# Editing a minibinder against a Nocardia minor tail protein

The target is a minor tail protein from Nocardia, with this sequence: MPHIFAGANAVLPSGMTKNGNSPMGAANTWATVAAWTADTTAYPGSVVSGDGLRPQSSDGGAQLSAAVVFAGGSMSGNYQARLVVTGTVVAIGAVVTGTSGTMTVTGTASVSPADTVTLEVFSTVQSAWQATVSGGASTYVRIA

The starting minibinder is: MSAREIAEEQFAKGASRAALEQVAAVMEELIAGQKADLRRQEGQLSEKQERAIRRNLEDYRYAKRRTEEYIREHQ

Predicted complex (target, then binder):
């Protein structure tokens, strides 16, 4: 009799989008991006808990993705985003250099409904001159 | 906008010594951050990415030096 775990359930897709603009915090420090809206139109059943996206189901190999639009920097610097599952960094995106742009990050991770997927950003430029995270649908976190 | 252009704007508007000291301190922090990123990313940067980071580094160093010189000239 075959046992159930081979070919396990696909995670129910989930997403959240950034609600309004926000600063990235102190230079050379990873900071959690706050203020999200569940993207229930595109991903029914999505739940935001605190600063993160809660998986709707378990998946040992869920695909995670994020994009962060940033703009309005006065001085060129380095920007990076990373994905965190319940306090553990699971993926780090490539460096984007400039005063504006889009950071992206993708990765695969084990998730369950007990987890929270959060997004962190890093700037080498201090607050007074750094870019800000842009709100809207182009700044997002997704679980698929 | 470049770091040198930002520093030069502060010179042109007659920024206080305290404001200029802050500019120099920020440039020092930016230099340290770019150097740390070059170390962290060693072997993983494209040629274009590395040039962009090194160009920023040179710009920050120049802006810091010019700011410190300006402070001395206007003591």
């Amino acid at each position: 009799m075959p046992h159930i775990f081979a070919g396990a359930n696909a995670v129910l897709p989930s997403g959240m989008t950034k609600n309004g603009n926000s600063p990235m915090g102190a230079a050379n420090t990873w900071a959690t991006v706050a203020a999200w809206t569940a993207d229930t139109t595109a991903y029914p059943g999505s739940v935001v808990s605190g600063d993160g996206l809660r998986p709707q189901s378990s998946d040992g190999g869920a695909q995670l993705s994020a994009a962060v639009v940033f703009a309005g920097g006065s001085m060129s610097g380095n920007y990076q985003a990373r994905l965190v599952v319940t306090g553990t960094v699971v993926a780090i995106g490539a460096v984007v250099t400039g005063t504006s742009g889009t950071m992206t990050v993708t990765g695969t991770a084990s998730v369950s409904p007990a987890d929270t997927v959060t997004l962190e950003v890093f700037s080498t430029v201090q607050s007074a001159w750094q870019a800000t995270v842009s709100g809207g649908a182009s700044t997002y976190v997704r679980i698929a | 906008m470049s770091a040198r252009e930002i520093a030069e704007e502060q010179f042109a508007k007659g920024a206080s010594r305290a404001a200029l000291e802050q500019v120099a301190a920020v440039m020092e922090e930016l230099i340290a951050g770019q150097k740390a990123d070059l170390r962290r990313q060693e072997g993983q940067l494209s040629e274009k990415q590395e040039r962009a980071i090194r160009r920023n580094l040179e710009d920050y160093r120049y802006a810091k030096r010019r700011t410190e010189e300006y402070i001395r000239e206007h003591q």

All structures and binding changes here are computed predictions, not experimental observations.

## Candidate 1: Asp37 to Phe, Gln41 to Asn, Ala52 to Glu

Predicted binding after Asp37 to Phe, Gln41 to Asn and Ala52 to Glu is much stronger. On binder helix 2, Asp37 hydrogen bonds to target Asn78, whereas Phe37 lies against target Asn78, Val95, Phe122 and Thr124, a partly hydrophobic patch that plausibly suits a ring. Gln41 rests on target Val95, but the shorter Asn41 only grazes it and Gln80. On helix 3, Glu52 keeps alanine's contact with target Thr97 and adds a hydrogen bond to target Ser76.

Elsewhere, binder Met1 and Arg40 gain hydrogen bonds, while some packing on target Met75 is lost. This comparison alone cannot divide the credit, and all three edits go into the baseline.

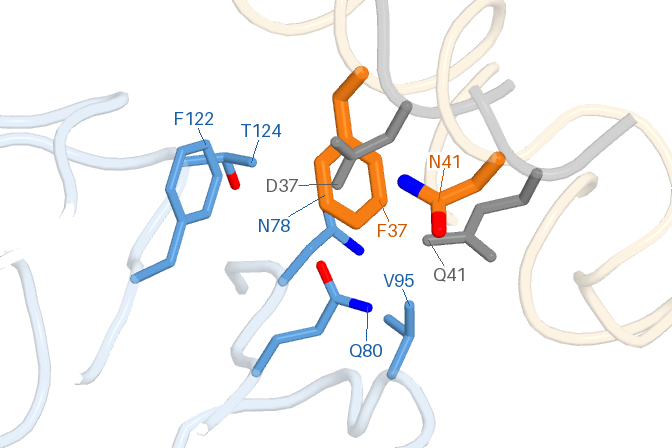
Asp37 to Phe and Gln41 to Asn near target Asn78, Gln80, Val95, Phe122 and Thr124, with old side chains gray, new ones orange and target residues blue. These views use one predicted model apiece and draw its polar contacts as dashes; the text follows the consensus of the predictions, so the two can differ.

## Candidate 2: Asn41 to Leu

Basically, Asn41 to Leu pushes predicted binding downward. Both side chains only skim target Gln80 and Val95, and binder Glu52 loses its hydrogen bond to target Ser76, although binder Ile6 regains target Met75. Leucine probably buries too little surface here to justify giving up a polar group. Asn41 stays.

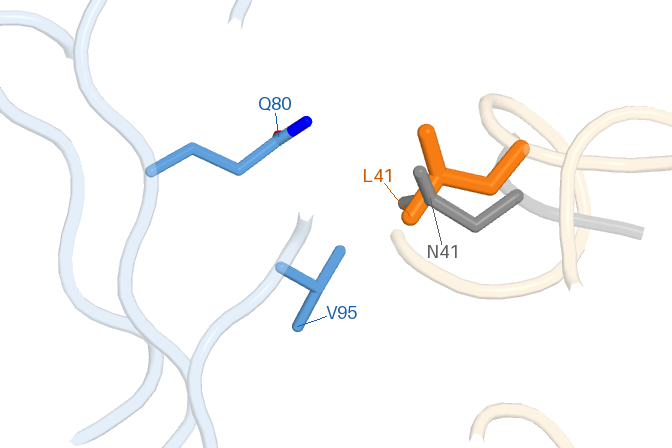
Asn41 to Leu beside target Gln80 and Val95.

## Candidate 3: Asn56 to Leu

With Asn56 to Leu, the computed affinity of the binder for the target rises. In the baseline, this helix 3 asparagine hardly reaches target Ser76, while leucine sits against it. Binder Ile6 and Leu30 also meet target Met75, and binder Arg40 meets target Phe122. The added packing seems to outweigh the losses, which include the hydrogen bond from binder Glu52 to target Ser76. Leu56 joins the baseline.

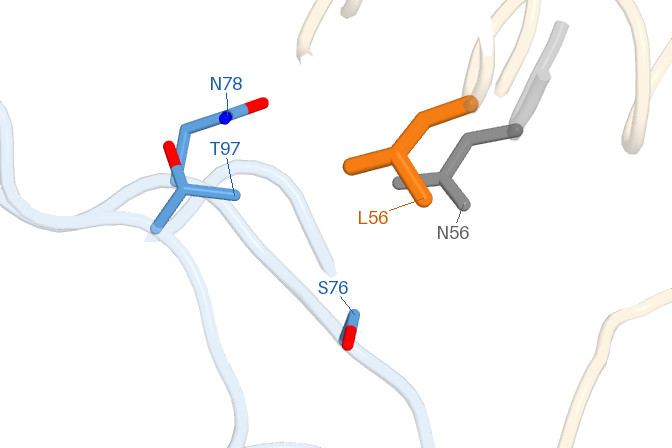
Asn56 to Leu with target Ser76, Asn78 and Thr97.

## Candidate 4: Met1 to Gln

The Met1 to Gln form of the binder is predicted to grip the target less tightly. Either residue at the binder's N-terminus makes a backbone-to-backbone hydrogen bond with target Ser74, which needs no particular side chain. The contacts do not explain the drop, and Met1 is kept.

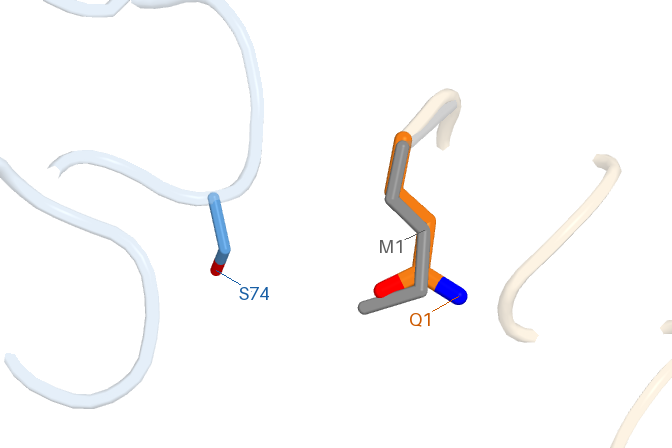
Met1 to Gln next to target Ser74.

## Candidate 5: Val26 to Leu, Gly33 to His, Phe37 to Thr

With Val26 to Leu, Gly33 to His and Phe37 to Thr, the modelled complex seems far more loosely bound. All three lie on helix 2, where baseline Val26 contacts target Trp129, Gly33 just brushes target Asn28, and Phe37 covers the patch around target Phe122.

The candidate cannot be placed reliably on the target, so its contacts are unknown. Losing the ring or adding bulk at the other positions could each be responsible. None of the edits is retained.

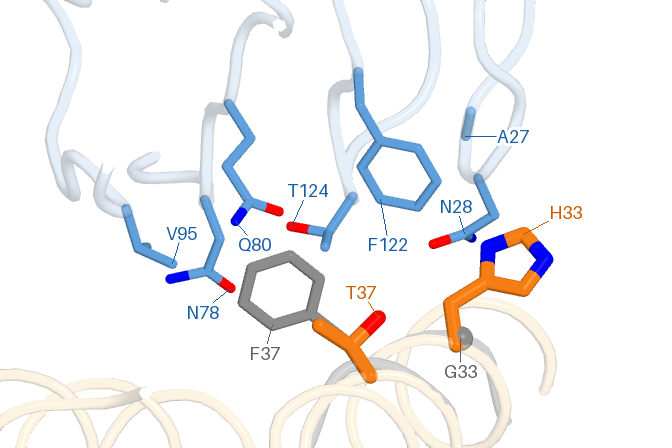
Phe37 to Thr and Gly33 to His, laid onto the baseline's pose near target Asn28, Asn78, Val95 and Phe122.

## Candidate 6: Ile53 to Trp

The sequence containing Ile53 to Trp is expected to bind the target much more loosely. On helix 3, Ile53 makes only light contact with target Asn78, Val95 and Thr97, and tryptophan gives no trustworthy bound structure. Light contact need not mean spare room, and the indole may be too large for this gap. The baseline keeps Ile53.

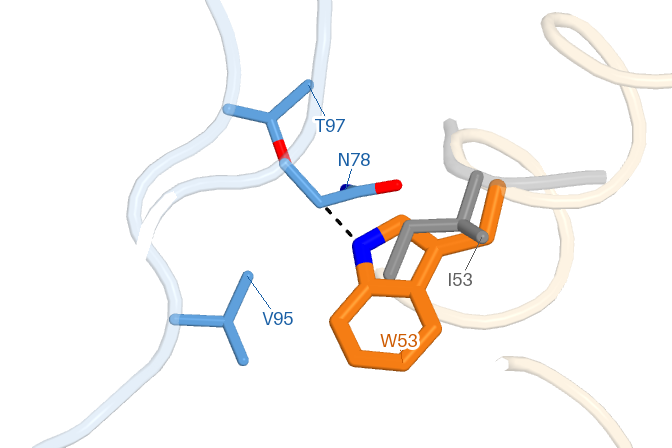
Ile53 to Trp with target Asn78, Val95 and Thr97.

## Candidate 7: Ala3 to Val, Leu30 to Ile, Tyr60 to Val

Computed binding after Ala3 to Val, Leu30 to Ile and Tyr60 to Val is much weaker. The original residues approach target Met75 from separate helices: Ala3 grazes it, Tyr60 leans on it, and Leu30 touches it along with target Val125 and Gln126.

No dependable pose emerges. All the replacements are beta-branched, which helices tend to disfavor, and they may fit poorly around that methionine, but no single edit can be blamed. All three are dropped.

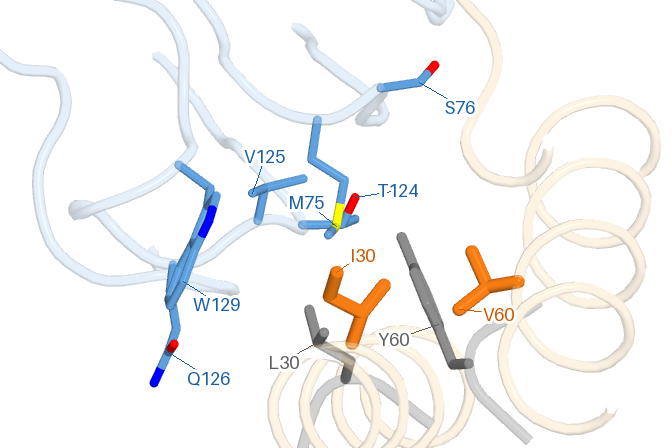
Leu30 to Ile and Tyr60 to Val around target Met75, Ser76, Val125 and Gln126.

## Candidate 8: Leu30 to Arg, Phe37 to Tyr, Glu52 to Ile

Basically, combining Leu30 to Arg, Phe37 to Tyr and Glu52 to Ile pushes predicted binding sharply downward. The binder's placement becomes uncertain, leaving only the old contacts as clues. Arginine brings charge where leucine meets target Met75 and Val125, tyrosine adds a hydroxyl near target Val95 and Phe122, and isoleucine removes the carboxylate beside target Thr97. Any of these might hurt, and the baseline is unchanged.

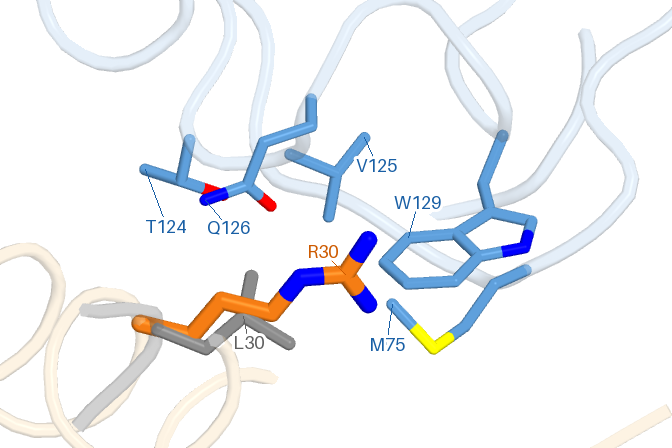
Leu30 to Arg, laid onto the baseline's pose near target Met75, Val125, Gln126 and Trp129.

## Candidate 9: Gln34 to Asn

With Gln34 to Asn, the binder's predicted affinity for the target falls steeply. Both amides hydrogen bond from helix 2 to target Asn78, but asparagine is one methylene shorter. Binder Arg40 and Asn41 lose the hydrogen bonds they make to target Gln80 in the baseline, and new contacts from helix 3 do not compensate. Perhaps the binder has to shift to keep the shorter side chain within reach. Gln34 stays.

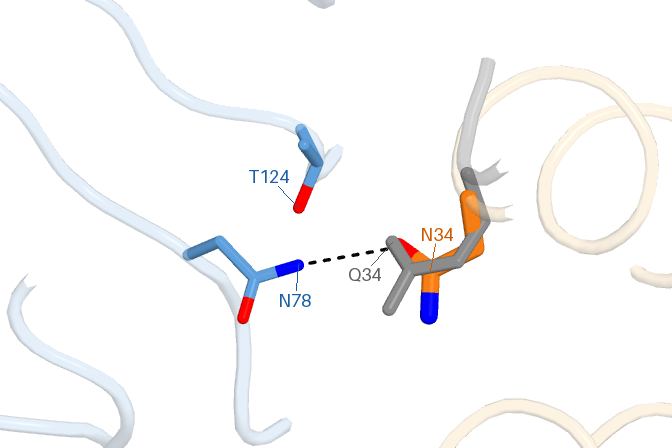
Gln34 to Asn beside target Asn78 and Thr124.

## Candidate 10: Glu52 to His

The Glu52 to His form of the binder is expected to grip the target far less tightly. Glutamate lies against target Thr97, while histidine leaves the bound arrangement unresolved. A rigid, mostly neutral ring may be a poor substitute for a flexible chain with a charged tip. The edit is discarded.

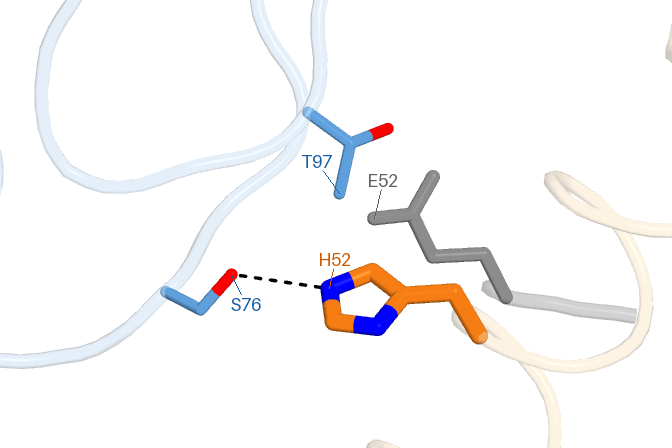
Glu52 to His near target Ser76 and Thr97.

## Candidate 11: Glu29 to Tyr

With Glu29 to Tyr, the modelled complex seems more loosely bound. This helix 2 position trades a hydrogen bond with target Gln126 for one with the backbone of target Ala27. Neighboring binder Leu30 also loses its packing against target Met75 and Gln126, so the new bond apparently fails to repay what it displaces. Glu29 remains.

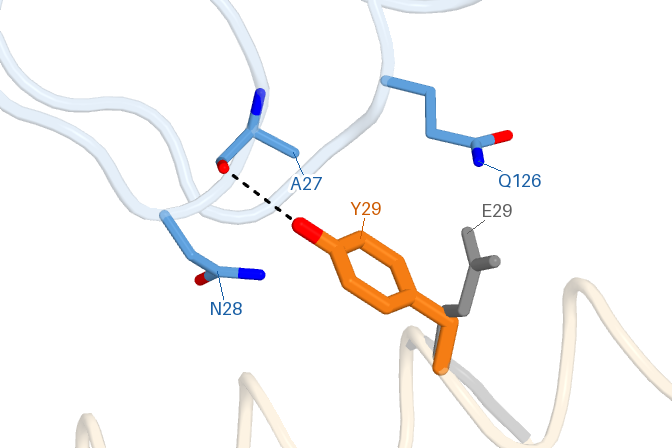
Glu29 to Tyr with target Ala27, Asn28 and Gln126.

## Candidate 12: Glu52 to Ala

The sequence containing Glu52 to Ala is predicted to bind the target much more loosely. The side chain resting on target Thr97 shrinks to a methyl group, and no reliable complex results. Because this undoes just one edit from candidate 1, it suggests that Glu52 matters in its own right, even in a baseline that lacks its hydrogen bond to target Ser76. Glutamate is kept.

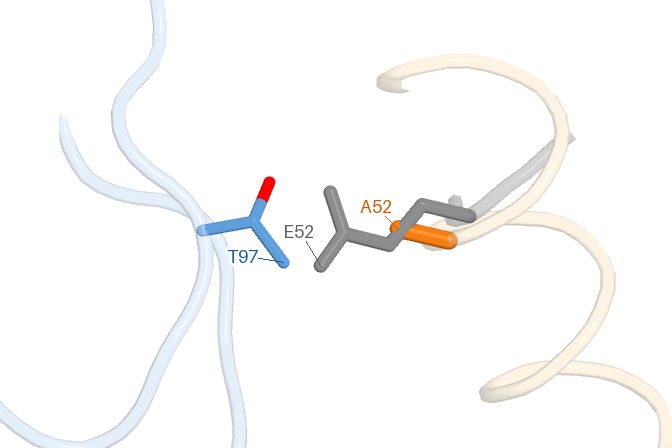
Glu52 to Ala beside target Thr97.

## Candidate 13: Glu52 to Leu

Predicted binding after Glu52 to Leu is far weaker. Leucine scarcely touches target Thr97, where glutamate packs. Binder Leu30 slips off target Met75 and Gln126, and binder Asn41 loses its hydrogen bond to target Gln80, although binder Val26 and Met27 gain packing. Hydrophobic bulk apparently cannot replace glutamate's reach and polar end. The baseline stands.

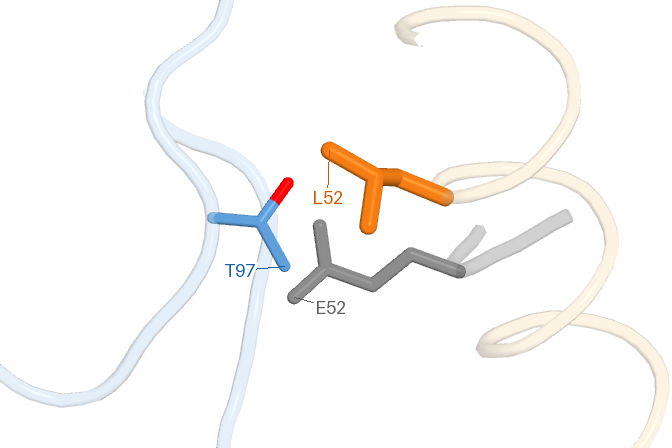
Glu52 to Leu beside target Thr97.

## Candidate 14: Tyr60 to Asn

Basically, Tyr60 to Asn pushes computed binding a long way downward. On helix 3, tyrosine rests against target Met75, a commonly favorable pairing of aromatic ring and methionine. With asparagine there is no convincing pose, plausibly because a small amide cannot supply that surface. Tyr60 stays.

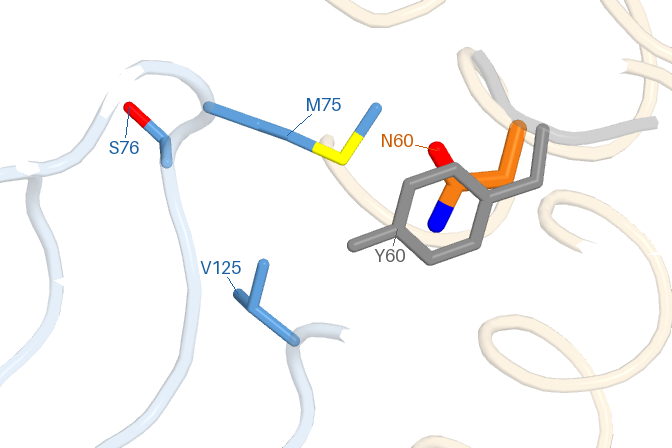
Tyr60 to Asn with target Met75, Ser76 and Val125.

## Candidate 15: Phe37 to Asp

With Phe37 to Asp, the binder's modelled affinity for the target falls sharply. Aspartate hydrogen bonds to target Asn78 and still touches target Thr124, but gives up the ring's contacts with target Val95 and Phe122. Binder Arg40 loses its bond to target Gln80, while binder Gln34 and Tyr60 gain hydrogen bonds.

This reversal isolates another edit from candidate 1 and suggests that covering the hydrophobic patch is worth more than the added polar contacts. Phe37 is retained.

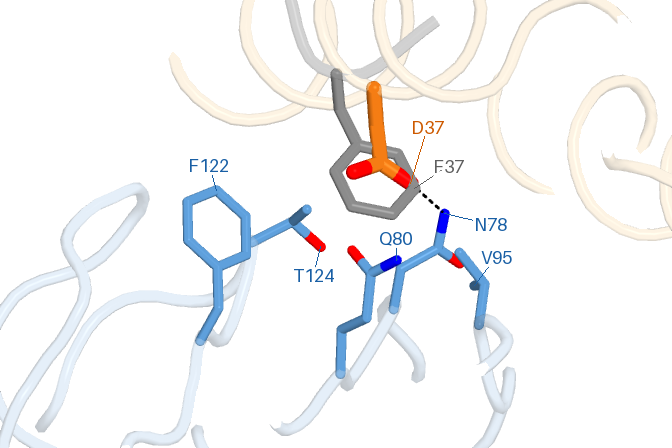
Phe37 to Asp among target Asn78, Gln80, Val95, Phe122 and Thr124.

## Candidate 16: Val26 to Asp

The Val26 to Asp form of the binder is predicted to grip the target more tightly. Aspartate preserves valine's contact with target Trp129 and adds a backbone hydrogen bond with target Gln126. Further along helix 2, Glu29 now also packs against target Gln126 and Leu30 reaches target Trp129. Binder Ile53 regains target Asn78, though binder Arg40 leaves target Phe122.

Since the new bond involves backbone, the gain may reflect better seating of the helix more than the charge itself. Asp26 enters the baseline.

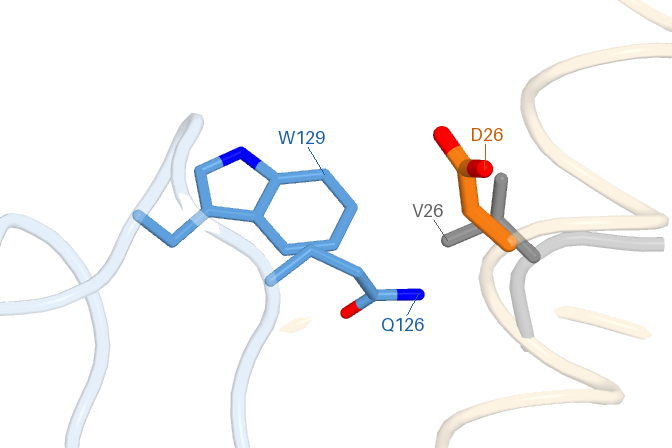
Val26 to Asp with target Gln126 and Trp129.

## Candidate 17: Glu52 to Lys

With Glu52 to Lys, the computed complex seems more loosely bound. Lysine maintains the contact with target Thr97, while binder Gln49 moves its hydrogen bond from the backbone of target Val95 to Thr97. The penalty is milder than with histidine, alanine or leucine, although the baseline now differs. A long, flexible, charged side chain may therefore do part of the job, with the acidic one preferred. Glu52 stays.

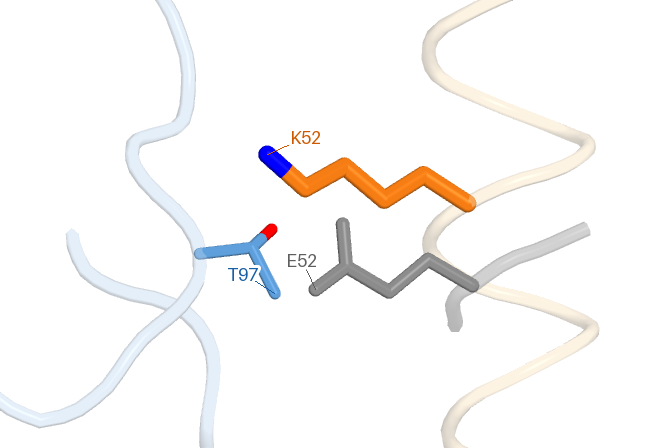
Glu52 to Lys beside target Thr97.

## The resulting design

The best design overall is candidate 16, with far stronger predicted binding than the start and a confidently modelled interface. It carries Val26 to Asp, Asp37 to Phe, Gln41 to Asn, Ala52 to Glu and Asn56 to Leu.

Its sequence is: MSAREIAEEQFAKGASRAALEQVAADMEELIAGQKAFLRRNEGQLSEKQEREIRRLLEDYRYAKRRTEEYIREHQ

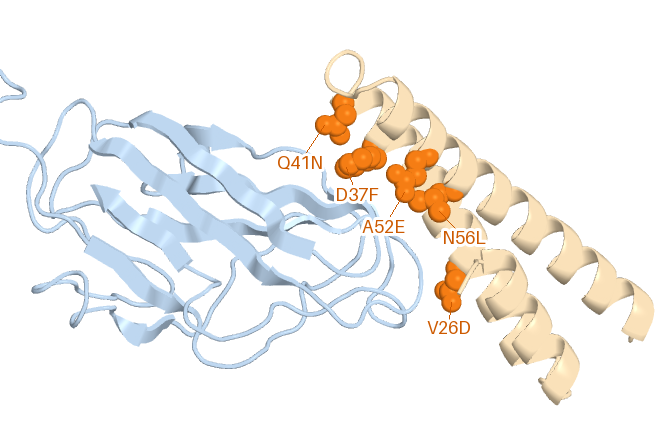
The whole final complex, with the target pale blue, the binder pale orange and the side chains that differ from the start as orange spheres.

## What this target wants from a binder

The predictions favor aromatic cover in two places: binder Phe37 over target Val95 and Phe122, and binder Tyr60 against target Met75. Binder Ile6 and Leu30 add nonpolar packing around target Met75 and Trp129, though neither is tested alone, and leucine is preferred to asparagine at binder position 56, against target Ser76.

Around that packing, they favor polar binder residues of suitable length: Gln34 reaching target Asn78, Asp26 and Glu29 at target Gln126, and Glu52 along target Thr97. Binder Asn41 also fares better than leucine, and Met1 better than glutamine.

On the binder, the predictions argue against replacing either aromatic ring with a small polar group, shortening Gln34, putting a large ring at position 29 or 53, or exchanging Glu52 for a small, hydrophobic, cyclic or positively charged side chain.